Side-chain replacements in a nanobody against a bacterial polyketide cyclase

The target is a bacterial polyketide cyclase: MKSEQLVKRFFEEVRSGRYPERAAKYMAEVVHAHQVISENAQTVVRTPQDYTNHVHEMIEAYGDFSVEVQECIATEEKVYVRWKQVGTHIGIVDGYEPTGLPIIEIASAVYRIQNEKIVEYWIQIDRAGIETQLKQNKSND

The starting nanobody, numbered sequentially along its chain, is: QLQLVESGGGLVQAGGSMRLSCAASRNTDGDTMGWHRQAPGKQRELVAKIFGDDTDYADSVKGRFTISRDNTKNTVYLQMNSLKVEDTAVYYCAAVDFDFLVDYWGQGTQVTVSS

Here is the predicted structure of the unmutated complex.
């Protein structure tokens, strides 16, 4: 499976929340997840089961969210994805109590593929945009 | 499913010290761990947070409270010194994963500071 198709299917099945338990189909047993944060960049080691658990955790916070891949650009080994996620604020997010209102996430990541598995990724999320929505929704609540 | 269990709360005299603990059911190295508090009739507010070696504190507790962690025990601590009556609240442990932006919360532990 080519790297682009592998990552697109990963988004369709796992990152979408539809079949979180399928993470092992697409991810290596050890994945380096780089959180690209200007104030303190961090690398987390993840297993497919860790990823599955986190997708379930997202469902608890954002409900039956949708994920739309807005851009996908691939080389032989690396795949860039930019996406829009729309969820419902049903769990506590960043300390804010649920409002039942939409929360929009804009994010991007680069996935490195080796031996037809994701082995590494660099992720950036518009966290300031999410916080702005949380504050604004609280004021209108 | 990540579970957080707080302990160490109770009654303490103003000027005293107390240490809160938060035991996590899994490794939280990838999460930002934090303490929040909610006083009666007030909104929950951030007290302190830690990710890696980086810490941050609310202005109201800076210099008096210290957040730390023991990765071998999956436990985060809040050392509270020079306690004031205004510090009376339910204290909640929280974990946030910045890859998924998901929060986990404990049930809370009561801290009561008497004059």

All complexes here are computer models, and the binding outcomes drawn from them are predictions, not measurements.

The first design, Phe100Asn + Asp103Trp, scores far below the starting nanobody. In the binder's CDR3 loop, Phe100 rests against target Arg46, Tyr51, His54 and Met58, while Asp103 hydrogen-bonds to the backbone of target Asp94 and Gly95. The variant cannot be placed reliably. Losing either the ring or the hydrogen-bonding carboxylate could be responsible.

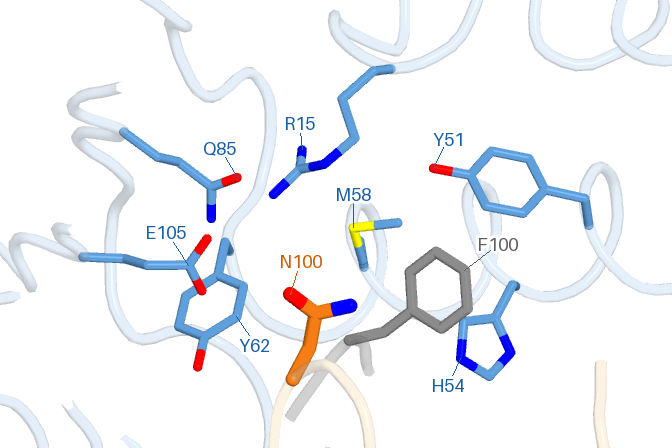
Phe100Asn near target Tyr51, His54 and Met58, with the old side chain gray, the new one orange and target residues blue. These views use one predicted model apiece and draw its polar contacts as dashes; the text follows the consensus of the predictions, so the two can differ.

Asp97Glu, also in CDR3, is predicted to improve binding and becomes the current lead. The longer acid keeps the salt bridge to target Arg46 but gives up contact with target His54, and binder Arg26 loses its salt bridge to target Glu57. These losses do not explain the gain.

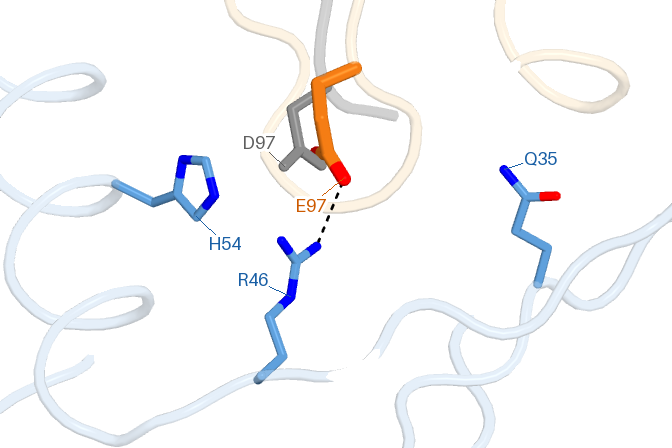
Asp97Glu with target Gln35, Arg46 and His54.

Gly30Ala, in CDR1, scores far below the current lead. The glycine only grazes target Gln35 and Gln42, yet adding a methyl group leaves no dependable model of the complex. The loop may need glycine's small size or its unusual backbone freedom.

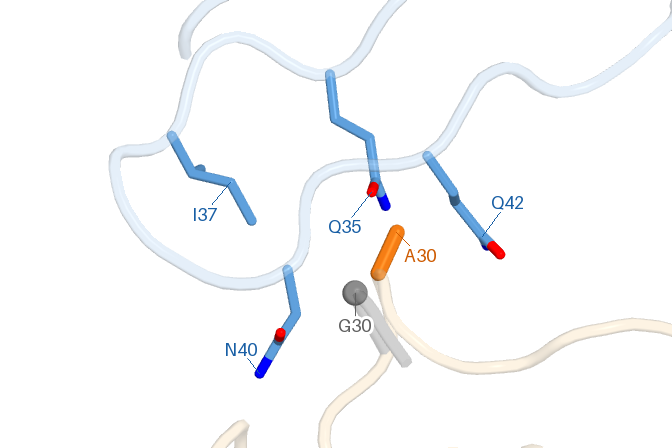
Gly30Ala laid onto the earlier design's pose, near target Gln35, Ile37, Asn40 and Gln42.

Val96Ile + Leu101Met is predicted to impair binding. Either residue at binder position 96 just brushes target Asp94. Methionine preserves leucine's backbone hydrogen bond to target Tyr62 and its packing against Ile125 and Arg127, and also reaches Ile130. Binder Asp99 gains a backbone hydrogen bond to target Gln35, so the contacts offer no clear reason for the decline.

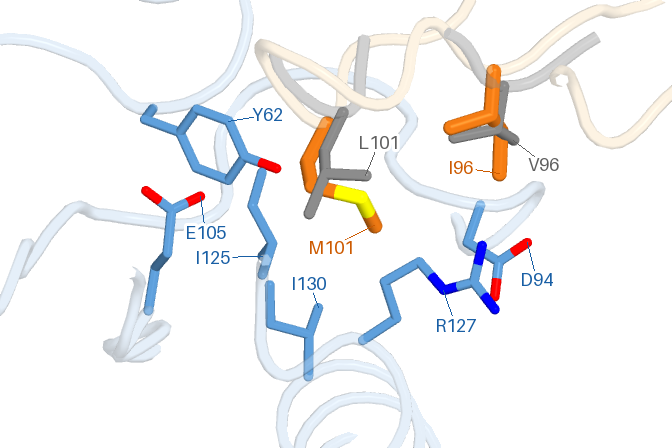
Val96Ile + Leu101Met with target Tyr62, Asp94, Ile125, Arg127 and Ile130.

With Asp99Ser + Leu101Phe, the design scores far below the current lead. Binder Asp99 forms a salt bridge with target Arg46 and a hydrogen bond with Tyr121, whereas the variant finds no convincing placement. Serine lacks the charge, and phenylalanine may crowd leucine's site by target Ile125, but the two effects cannot be separated.

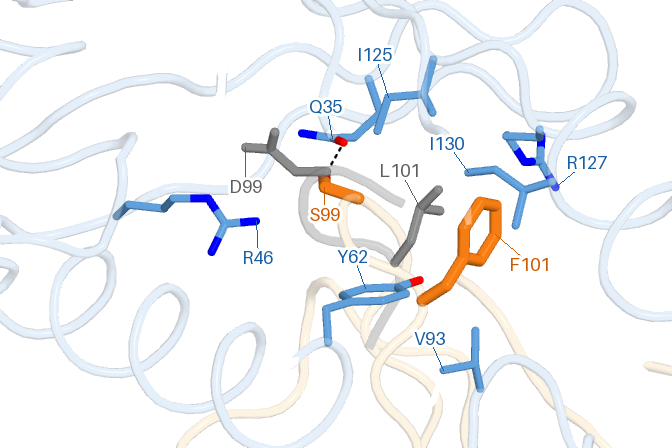
Asp99Ser + Leu101Phe with target Arg46, Tyr62, Ile125 and Arg127.

Asp29Glu + Gly30Ala is predicted to impair binding severely. Both original CDR1 residues lightly touch target Gln42, and the variant's position is uncertain. Since Gly30Ala alone does similar damage, this says little about the longer acid, except that it offers no rescue.

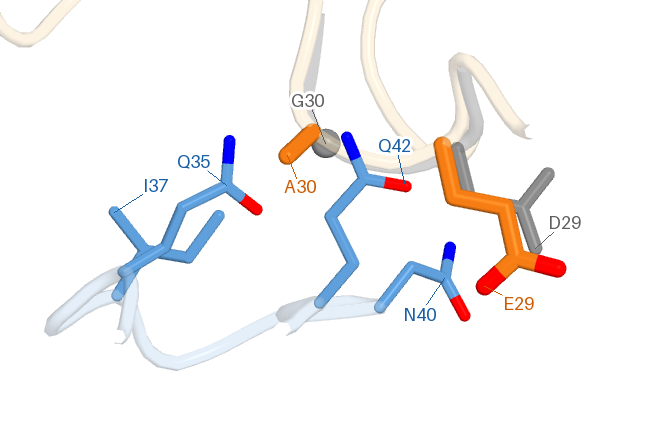
Asp29Glu + Gly30Ala laid onto the earlier design's pose, near target Gln35 and Gln42.

On its own, Val96Ile scores below the current lead. The larger CDR3 side chain now presses against target Asp94, which valine hardly reaches. Extra hydrocarbon beside a charged group may be unwelcome. This replacement could account for the earlier paired result, leaving the effect of Leu101Met unresolved.

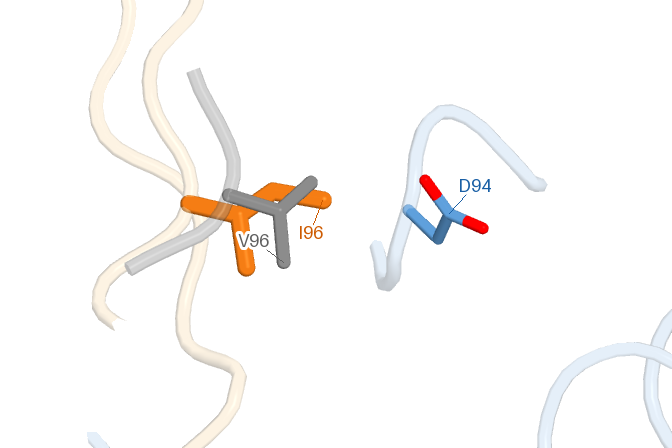
Val96Ile beside target Asp94.

Phe51Leu + Asp99Glu is predicted to impair binding. In CDR2, leucine meets target Gln42, whereas the ring lay against Ile37. The glutamate retains the links to target Arg46 and Tyr121 and adds one to Gln35. Elsewhere, contacts shift both ways: binder Arg26 regains its salt bridge to target Glu57, but binder Tyr104 loses its hydrogen bond to that residue, and framework Trp105 leaves target Gly95. The longer acid may displace CDR3, though neither replacement is tested alone.

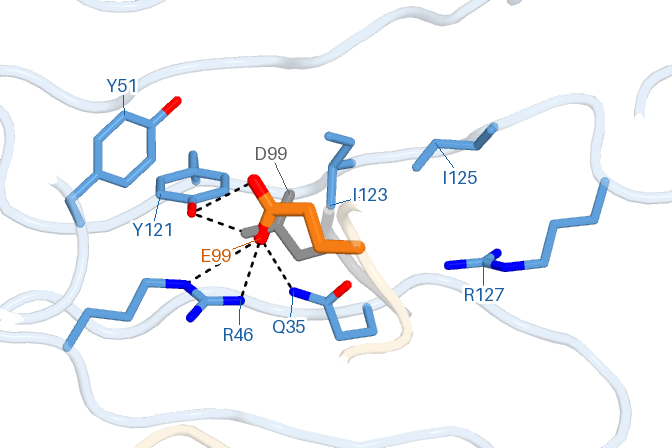
Asp99Glu with target Gln35, Arg46, Tyr121 and Ile123.

Phe100Leu scores far below the current lead. The binder's ring sits among target Tyr51, His54 and Met58, and with leucine no reliable complex emerges. Hydrophobicity alone seems insufficient: this partly aromatic site probably needs a broad, flat ring, which asparagine also lacks.

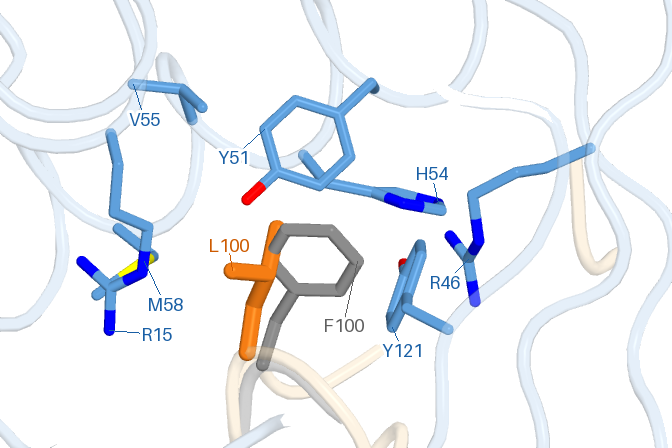
Phe100Leu with target Tyr51, His54 and Met58.

Together, Phe51Gln + Tyr104Gln are predicted to impair binding greatly. Binder position 51 trades packing against target Ile37 for a glancing contact with Glu39. In CDR3, Gln104 keeps a hydrogen bond to target Glu57 but loses tyrosine's packing there and its hydrogen bond to target His54. Either missing ring could matter.

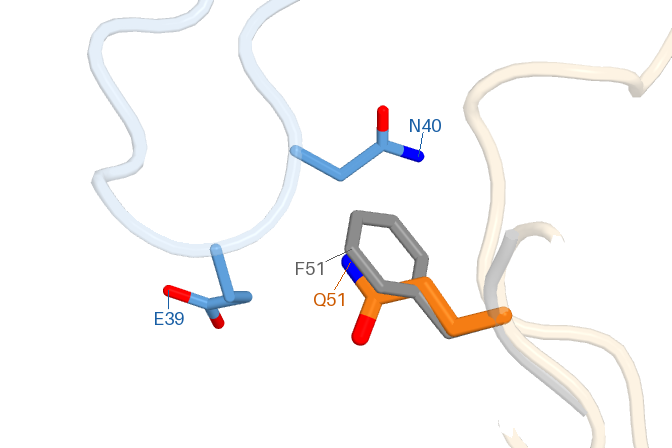
Phe51Gln near target Glu39 and Asn40, with the old binder laid onto the new pose.

The single replacement Tyr104Gly scores far below the current lead. Glycine keeps none of tyrosine's contacts with target His54 and Glu57. Binder Asp103 also comes close to the like-charged target Asp94, and the return of binder Arg26's salt bridge does not compensate. Tyrosine's combination of ring and hydroxyl probably steadies this end of CDR3.

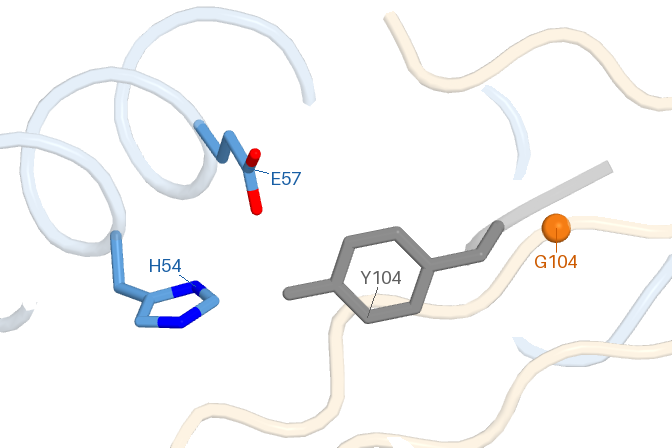
Tyr104Gly with target His54 and Glu57.

Thr28Gln + Gly30Asn is predicted to impair binding sharply. Binder position 28 makes no lasting target contact before or after, and asparagine loses glycine's faint touch on target Gln35 and Gln42. A need for glycine in shaping CDR1 would fit again, although Thr28Gln may contribute.

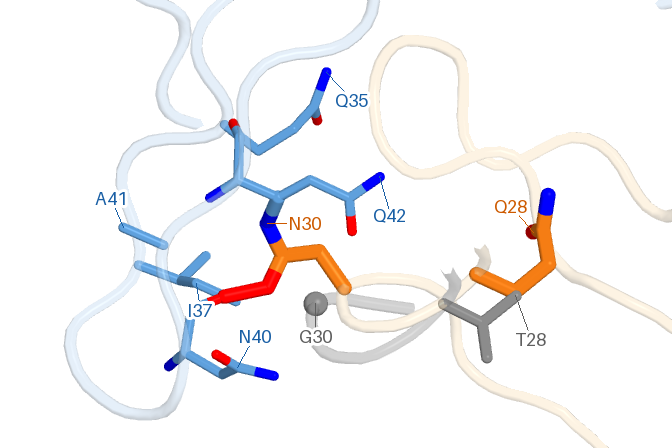
Thr28Gln + Gly30Asn near target Gln35, Asn40 and Gln42.

The Asp31Ser design scores far below the current lead. This CDR1 aspartate has no persistent contact with the target, yet the serine variant cannot be positioned with confidence. Contacts do not explain this; the acid may help to organize the binder's own loops.

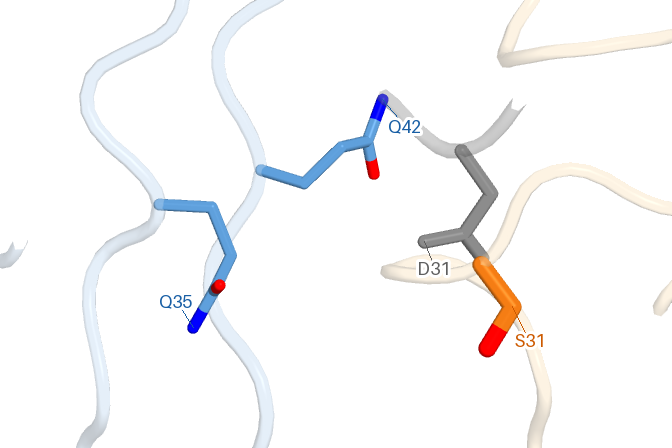
Asp31Ser near target Gln35 and Gln42.

Asn27Gln + Phe98Met is predicted to improve binding greatly, and both join Asp97Glu in the current lead. Position 27 in CDR1 has no stable target contact in either form. In CDR3, Phe98 lies against target Gln35, Ile37 and Arg127, while methionine keeps only Arg127. Meanwhile, binder Asp29 and Asp99 gain backbone hydrogen bonds to target Asn40 and Gln35, respectively, and binder Phe51 gains packing against target Asn40. A slimmer, flexible side chain may let the loops settle closer, but the credit belongs to the pair.

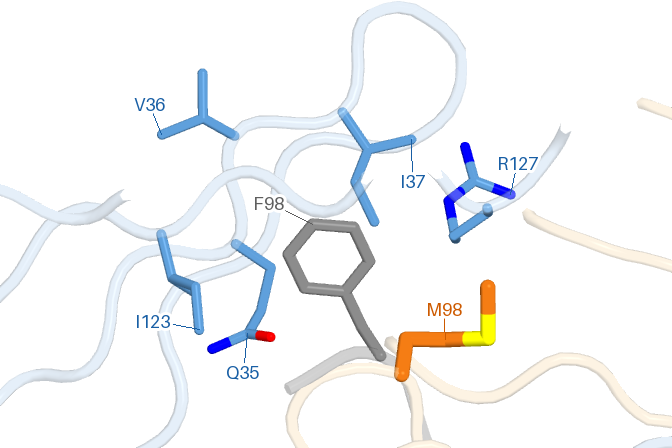
Phe98Met with target Gln35, Ile37 and Arg127.

Leu101Gln scores far below this new lead. Glutamine retains the backbone hydrogen bond to target Tyr62 and the packing against Ile125 and Arg127, but binder Asp29 loses its hydrogen bond to target Asn40, and binder Phe51 shifts its contacts. Burying a polar amide against isoleucine probably carries a cost in shed water that leucine avoids.

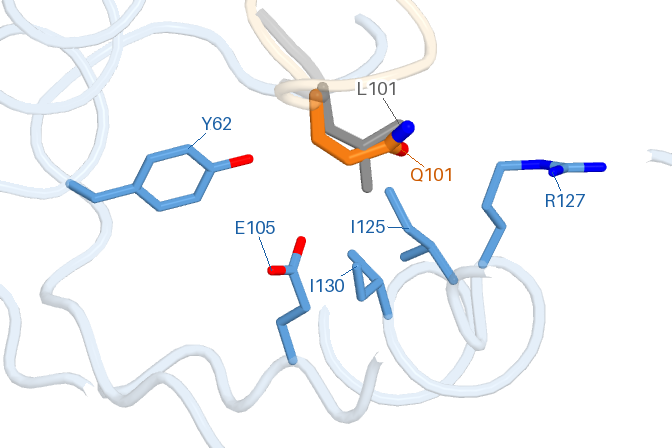
Leu101Gln with target Tyr62, Ile125 and Arg127.

The best design overall carries Asn27Gln + Asp97Glu + Phe98Met, scores far above the start and has a confidently modeled interface: QLQLVESGGGLVQAGGSMRLSCAASRQTDGDTMGWHRQAPGKQRELVAKIFGDDTDYADSVKGRFTISRDNTKNTVYLQMNSLKVEDTAVYYCAAVEMDFLVDYWGQGTQVTVSS

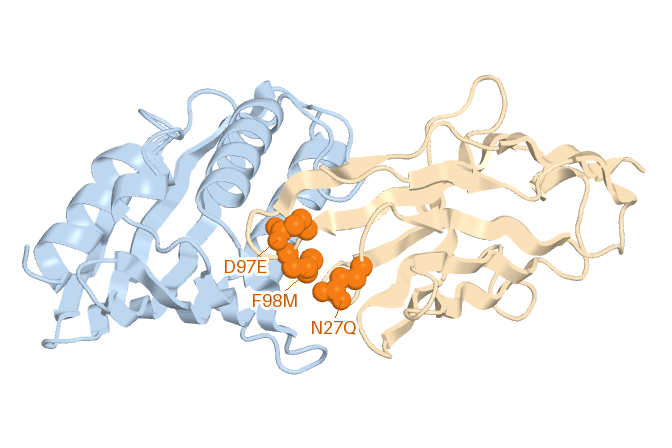
The final complex, with the target pale blue, the binder pale orange and the Asn27Gln + Asp97Glu + Phe98Met side chains as orange spheres.

For this target, the predictions favor an interface carried mainly by CDR3. Acids at binder positions 97 and 99 pair with target Arg46, with glutamate preferred at 97 and aspartate retained at 99. Binder position 100 favors an aromatic ring against target Tyr51, His54 and Met58, position 101 a nonpolar chain such as leucine beside target Ile125, and position 104 a tyrosine reaching target His54 and Glu57. Binder Asp103 and Trp105 hold the target loop around Gly95, and binder Phe51 covers target Ile37, Glu39 and Asn40, although their individual contributions are not isolated. Binder Met98 is favored together with Gln27.

In the binder, the predictions argue against removing the rings at 100 and 104, making 101 polar, enlarging Val96, or replacing Gly30 or Asp31, which appear to matter despite little or no contact with the target.